# Shaping a nanobody against a TonB family domain

The target is a TonB family C-terminal domain-containing protein from Hymenobacter arizonensis. Its site spans strands, a helix and loops, mixing hydrophobic side chains with charged ones.

Target sequence: MPQRSDGGGKGVDTKKVYDIVELMPALPNGNGGQAISTAIQQALVLPNGEKAEGRAQVEFVVDRKGRVRDVKVLQAPSPGVGKALLAAVAKLPHFTPGMQNGETTNVRIRPFVLLAPPR

Starting nanobody: QVQLQESGGGLVQAGSSLRLACAATGSTSNIVNMGWYRQAPGKQRGMVAIITSDGTTYYADSVKGRFTISRDNAKNTVYLQMNSLKPEDTATYYCHADVSYGGYWYYGADEYWGQGTQVTVSS

Predicted structure:
């Protein structure tokens, strides 16, 4: 079950990792969660001439300073693409952290990445 | 809860066209992606085409240029136009949807699958 912050009170628990908060983490100048998936796709580098097709999903925490931690691959077409996804996430710029009642929070997100260029 | 129903499969000769449809019912407002996967006997299920809620499309290399995915938002229906069919396109085609968890799609999604529709392409 995803953890939600309470919408009232001051009691953000700075040690908890939340799944949903009032303002979710965002990339600088990004347009919502699709920007996160696009940024991972754009940072993806596969070995010479390899192609990947399908749906991949990664999970990571955006901490209270906007830094990424606890990265893992939930789904990938191959172990090699999985390794490339980890490297791509490591290249992301710092996020604007999630916010609840004016306080920064640790937030876990699970963006999926669609592999194959649009036609 | 989302339910997916495919239609439009059949037996056709190589070079022919078919159009698959997948109608979504239930709690459809949280659908983030819809698409088609296929599975031939003895093979793993593989992506064919995906369309996102903003209309962006993705295709497997094996179908690029021959297949087109489209969406009718009023009917919550996704179509796969399959042209220049080849015997290697023979498979069960499954509709798939990513449905956002709690309304926040990039934080996780539930997957839903249809029952599948058979496409058989004879040489």
């Amino acid at each position: 079950m995803p953890q939600r912050s309470d919408g009232g009170g001051k009691g953000v628990d700075t040690k908890k990792v939340y799944d949903i908060v009032e303002l979710m983490p965002a990339l600088p100048n990004g347009n919502g969660g699709q920007a996160i998936s696009t940024a991972i796709q754009q940072a993806l580098v596969l070995p010479n001439g390899e192609k990947a097709e399908g749906r991949a999903q990664v999970e990571f925490v955006v901490d209270r300073k906007g830094r990424v931690r606890d990265v893992k691959v939930l789904q990938a077409p191959s172990p090699g693409v999985g390794k490339a996804l980890l490297a791509a996430v490591a290249k992301l710029p710092h996020f604007t952290p999630g916010m609840q009642n004016g306080e920064t929070t640790n937030v876990r997100i699970r963006p999926f990445v669609l592999l194959a260029p649009p036609r | 809860q989302v339910q997916l129903q495919e239609s439009g499969g059949g037996l056709v000769q190589a070079g022919s066209s078919l159009r698959l449809a997948c109608a979504a019912t239930g709690s459809t407002s949280n659908i983030v992606n819809m698409g088609w996967y296929r599975q031939a006997p003895g093979k793993q299920r593989g992506m064919v085409a995906i369309i996102t809620s903003d209309g962006t499309t993705y295709y497997a290399d094996s179908v690029k240029g021959r297949f087109t995915i489209s969406r009718d938002n009023a009917k919550n229906t996704v179509y796969l136009q399959m042209n220049s069919l080849k015997p290697e396109d023979t498979a069960t085609y499954y509709c798939h949807a990513d449905v956002s968890y709690g309304g926040y799609w990039y934080y996780g999604a539930d997957e839903y699958w249809g029952q599948g529709t058979q496409v058989t392409v004879s040489s």

All structures and binding effects here are computed, and none has been tested experimentally. Numbering is sequential along each chain and follows no antibody scheme.

Replacements are always in the binder, and the residues they touch are the target's. Initially, the binder's CDR1 meets target Phe112, CDR2 meets Leu114, and CDR3 reaches Ile20, Met24, Arg55 and Phe112. Each trial modifies the running best.

## Trial 1

Three replacements come together: tryptophan 105 to histidine, tyrosine 106 to histidine and glutamate 111 to glutamine. Trp105 rests on target Gly33, Gln34 and Phe112, Tyr106 on Gly33, and Glu111 on Arg55.

Predicted affinity goes sharply up, and this becomes the running best. His105 has no stable partner, His106 meets Met24, and Gln111 grazes Arg55 and Gln57. Contacts are also lost elsewhere, so the contacts do not explain the gain, and no single replacement can take credit.

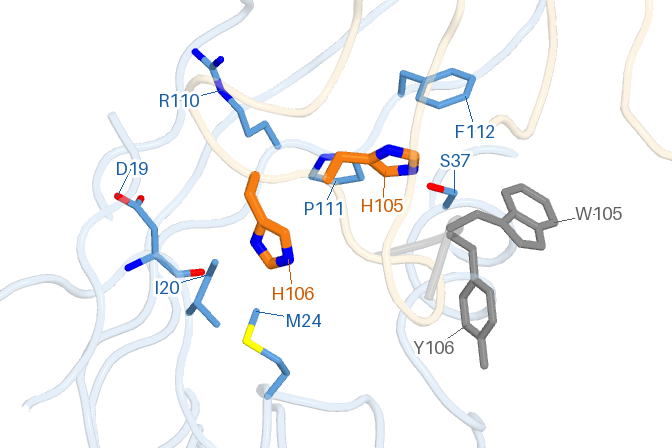
Tyrosine 106 and tryptophan 105 to histidine, with the old binder overlaid on the new pose (old side chains gray, new orange, target blue), near target Ile20, Met24 and Phe112. Here and below, any dashes link polar atoms that lie close in one sampled model; the description keeps to bonds found in a majority of the models.

## Trial 2

Under evaluation are aspartate 98 to glutamate, histidine 105 to tyrosine and histidine 106 to tyrosine. Asp98 forms a salt bridge with target Arg55 and touches Phe112, His105 lacks a steady partner, and His106 touches Met24.

The result is predicted to bind far more loosely than the running best. No reliable pose emerges, leaving the cause open.

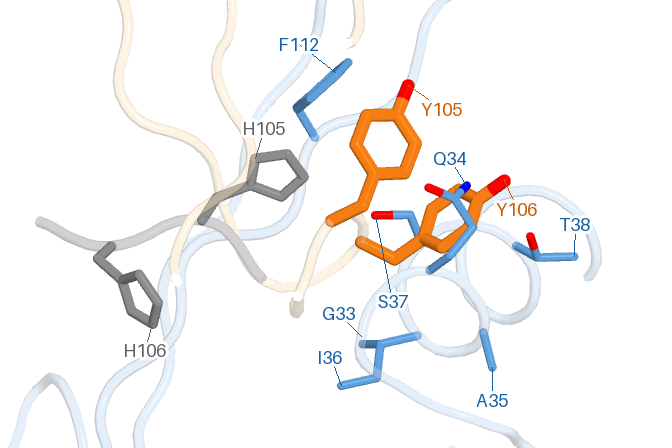
Histidines 105 and 106 to tyrosine, overlaid on the earlier pose near target Gly33, Gln34 and Phe112.

## Trial 3

The replacement is glycine 108 to phenylalanine, in CDR3. Gly108 only brushes target Arg110.

The computed call is better, and Phe108 is carried forward. Its ring lies against Pro2, Ile20 and Arg110, probably covering surface that glycine leaves exposed. Elsewhere, binder Asp61 gains a salt bridge to target Lys51, and binder Gln111 a hydrogen bond to target Gln75.

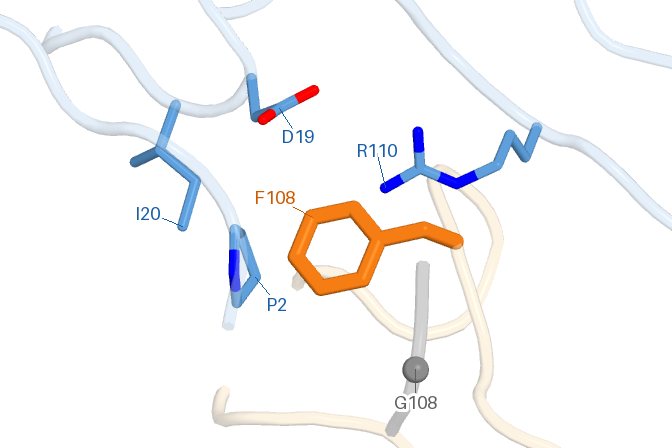
Glycine 108 to phenylalanine, with the old binder overlaid on the new pose, near target Pro2, Ile20 and Arg110.

## Trial 4

Phenylalanine 108 to aspartate exchanges the ring on target Pro2, Ile20 and Arg110 for a short acid.

Modelled binding shows a loss relative to the running best. Asp108 forms a salt bridge with Arg110 but leaves Pro2 and Ile20. The charge pair apparently cannot repay the lost nonpolar contact.

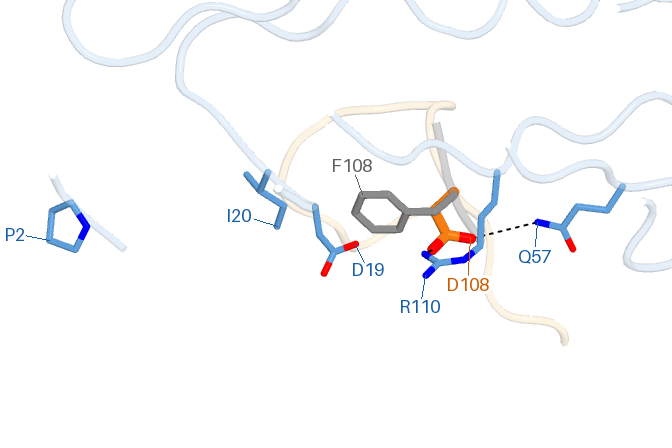
Phenylalanine 108 to aspartate, near target Pro2, Ile20 and Arg110.

## Trial 5

Tyrosine 58 to arginine accompanies aspartate 98 to glutamate. Tyr58, in CDR2, lies on target Leu114 and Ala116, while Asp98 meets Arg55 and Phe112.

Together they greatly lower expected affinity. No dependable pose is found, so their effects cannot be separated, although Glu98 is shared with trial 2.

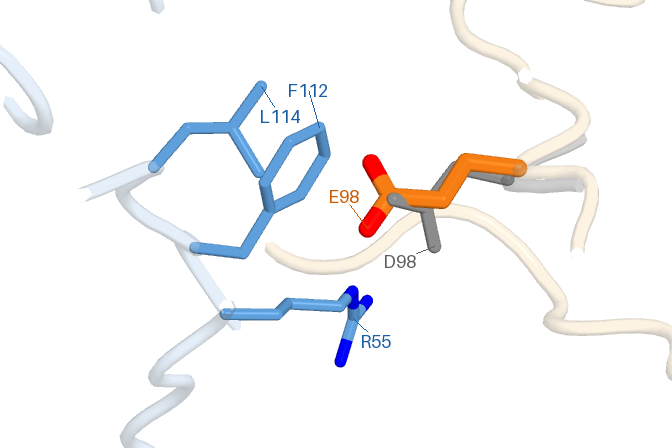
Aspartate 98 to glutamate, overlaid on the earlier pose near target Arg55, Phe112 and Leu114.

## Trial 6

This trial pairs valine 32 to isoleucine with glycine 103 to aspartate. Val32, in CDR1, grazes target Phe112, and Gly103 has no lasting contact.

Predicted affinity goes up, and both replacements join the running best. Ile32 sits against Phe112, while Asp103 finds no steady partner. Binder Tyr101 also gains target Ile20, and binder Phe108 gains Asp19. Isoleucine's extra carbon may improve the fit, but an indirect effect of Asp103 is possible too.

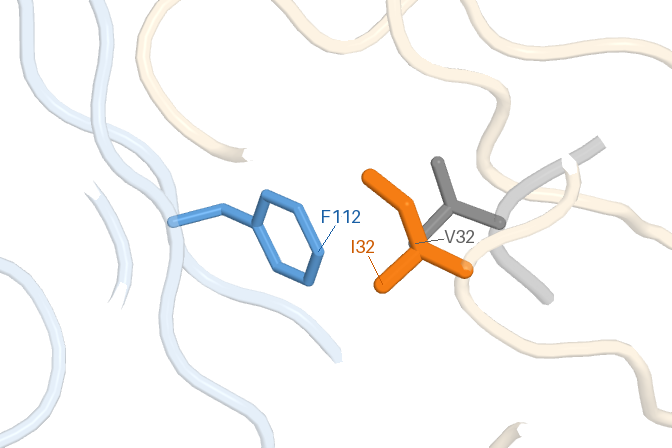
Valine 32 to isoleucine, beside target Phe112.

## Trial 7

Now aspartate 98 to glutamate is evaluated alone, lengthening the CDR3 acid that meets target Arg55 and Phe112.

The variant is modelled as a far looser binder than the running best. Glu98 keeps both contacts and the salt bridge. However, binder Lys64 loses its hydrogen bonds to the backbone of target Pro117 and Pro118, and binder Tyr101 leaves Ile20. The extra methylene may shift the binder enough to disturb distant contacts: conserving charge does not guarantee conserving geometry.

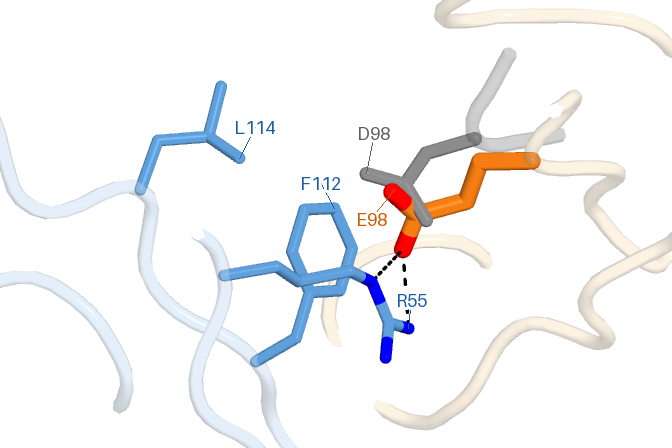
Aspartate 98 to glutamate, near target Arg55, Phe112 and Leu114.

## Trial 8

The replacements are threonine 52 to asparagine, tyrosine 59 to arginine and tyrosine 101 to lysine. Thr52 skims target Leu114, Tyr59 skims Ala116 and Pro117, and Tyr101 rests on Met1, Pro2 and Ile20.

The predicted call is worse. Asn52 and Arg59 keep their light contacts, but Lys101 holds nothing steadily. Losing the ring from a nonpolar patch is a plausible cause, though it is not isolated.

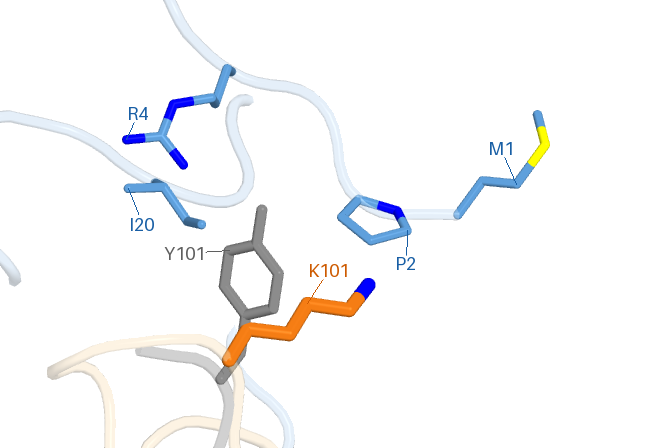
Tyrosine 101 to lysine, near target Met1, Pro2, Arg4 and Ile20.

## Trial 9

Asparagine 33 to proline comes with tyrosine 58 to phenylalanine and tyrosine 101 to arginine. Asn33 touches target Leu114, Tyr58 touches Leu114 and Ala116, and Tyr101 covers Met1, Pro2 and Ile20.

Computed binding shows a large loss relative to the running best, with no trustworthy pose. Proline might distort CDR1, or arginine might suit the nonpolar patch poorly, and the missing hydroxyl could also matter.

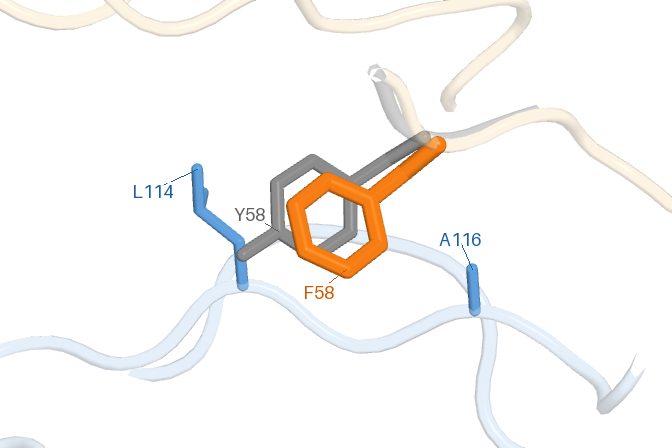
Tyrosine 58 to phenylalanine, overlaid on the earlier pose near target Leu114 and Ala116.

## Trial 10

Next come isoleucine 32 to lysine, tyrosine 59 to leucine and tyrosine 107 to threonine. Ile32 meets target Phe112, and Tyr59 brushes Ala116 and Pro117. Tyr107 nestles among Met24, Gly32, Gly33, Ile36 and Ile109, and hydrogen-bonds to the backbones of Pro25 and Arg110.

This set sharply lowers predicted affinity, and the binder's placement becomes uncertain. Threonine probably cannot fill the tyrosine's space, while lysine brings charge to a hydrophobic contact.

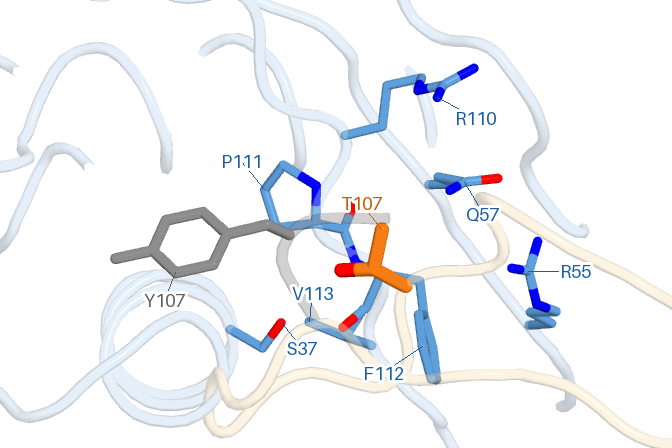
Tyrosine 107 to threonine, overlaid on the earlier pose near target Arg110, Pro111 and Phe112.

## Trial 11

Histidine 96 to tyrosine is paired with tyrosine 107 to serine. His96 lightly touches target Arg55, and Tyr107 occupies the pocket by Met24 and Ile109.

Expected affinity goes far down. The binder adopts a different pose, with Tyr96 on Ile20 and Ser107 lacking a stable contact. This suggests that Tyr107 is an anchor, although Tyr96 may also drive the move.

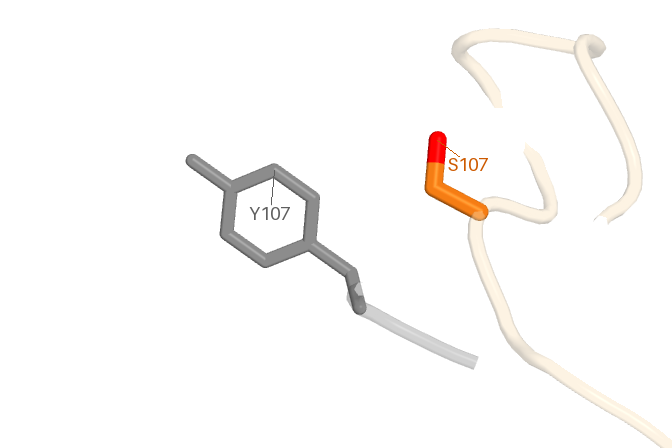
Tyrosine 107 to serine, with the old binder overlaid on the new pose and no target residue close enough to draw.

## Trial 12

Threonine 52 to histidine is evaluated with phenylalanine 108 to tyrosine. Thr52 grazes target Leu114, and Phe108 now lies on Pro2, Asp19, Ile20 and Met24.

The variant is predicted to bind much more loosely than the running best. His52 has no steady partner, and Tyr108 keeps Pro2 and Ile20 but trades Asp19 and Met24 for Arg110. Binder Asp61 also comes near the like-charged target Glu53. Either replacement could be nudging the interface out of alignment.

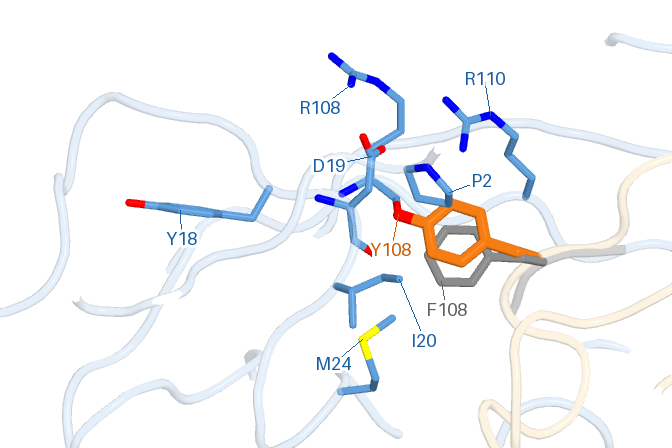
Phenylalanine 108 to tyrosine, near target Pro2, Asp19, Ile20, Met24 and Arg110.

## Trial 13

The replacements are isoleucine 32 to leucine, aspartate 98 to asparagine and tyrosine 107 to glutamate. Ile32 touches target Phe112, Asp98 pairs with Arg55, and Tyr107 fills the pocket by Met24.

The computed call is far worse, and no convincing pose results. Neutralizing the salt-bridging acid and charging a largely nonpolar pocket are both plausible causes.

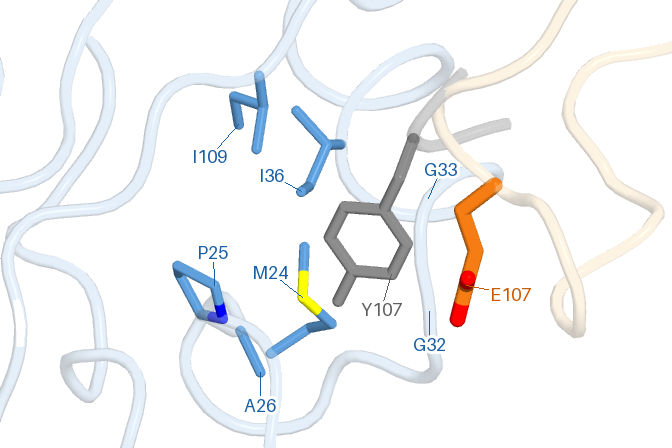
Tyrosine 107 to glutamate, near target Met24, Pro25, Ile36 and Ile109.

## Trial 14

Aspartate 98 to glutamine joins tyrosine 101 to isoleucine and alanine 109 to tyrosine. Asp98 meets target Arg55 and Phe112, Tyr101 covers Met1, Pro2 and Ile20, and Ala109 sits against Phe112.

Modelled binding suffers a large loss relative to the running best, and the pose is unresolved. The missing charge or crowding at Phe112 may contribute.

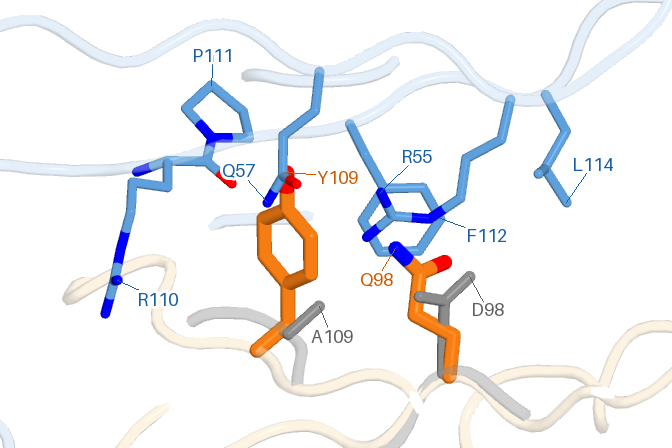
Alanine 109 to tyrosine and aspartate 98 to glutamine, overlaid on the earlier pose near target Arg55 and Phe112.

## Trial 15

Tyrosine 104 to methionine replaces a CDR3 ring that spans target Ile20 and Met24.

It lowers predicted affinity. Met104 retains only Met24, and binder Lys64 loses its hydrogen bonds to the target backbone. A broad ring probably bridges this patch better than a flexible chain.

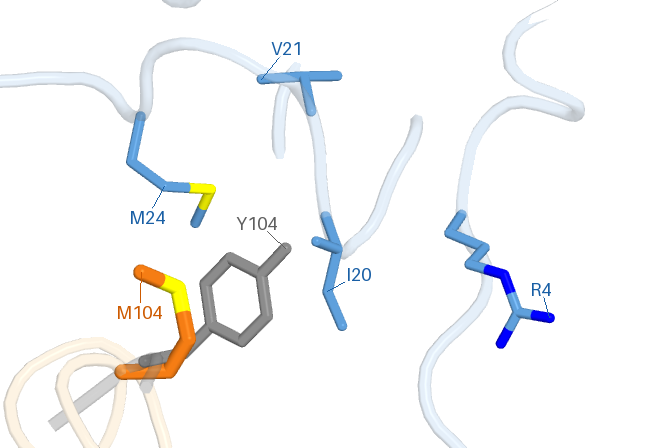
Tyrosine 104 to methionine, near target Ile20, Val21 and Met24.

## What the target wants

The overall best is the design from trial 6, predicted to bind far better than the start. It carries Ile32, Asp103, His105, His106, Phe108 and Gln111.

Final sequence: QVQLQESGGGLVQAGSSLRLACAATGSTSNIINMGWYRQAPGKQRGMVAIITSDGTTYYADSVKGRFTISRDNAKNTVYLQMNSLKPEDTATYYCHADVSYGDYHHYFADQYWGQGTQVTVSS

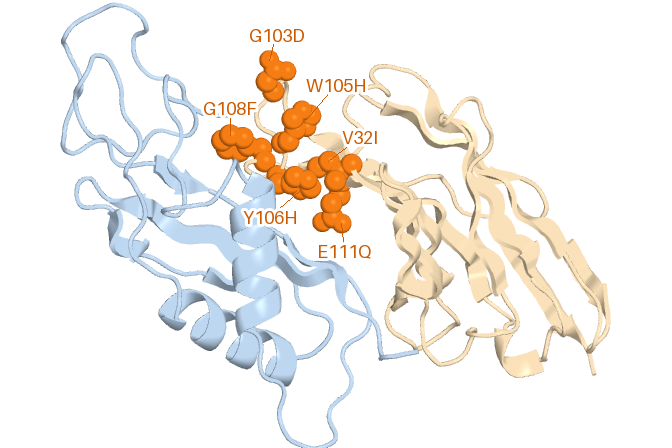
The final complex, with the target pale blue, the binder pale orange and side chains that differ from the start as orange spheres.

The predictions favor an aromatic CDR3. Binder Tyr101, Tyr104 and Phe108 cover the target's patch around Pro2, Ile20 and Met24, while binder Tyr107 fills the pocket by Ile36 and Ile109. Single replacements support the rings at 104 and 108; the evidence at 101 and 107 comes from combinations.

They also favor a short acid, binder Asp98, against target Arg55, with compact nonpolar Ile32 and Ala109 on target Phe112. In the best model, binder Ile50 and Tyr58 cover target Leu114, and binder Asp61, Lys64, His106 and Gln111 add polar links, though none of these is tested alone.

The predictions argue against lengthening Asp98, trading Phe108 for a salt bridge, or putting methionine at 104. Less directly, they disfavor neutral amides at 98, positive charge at 101, and small or charged side chains at 107.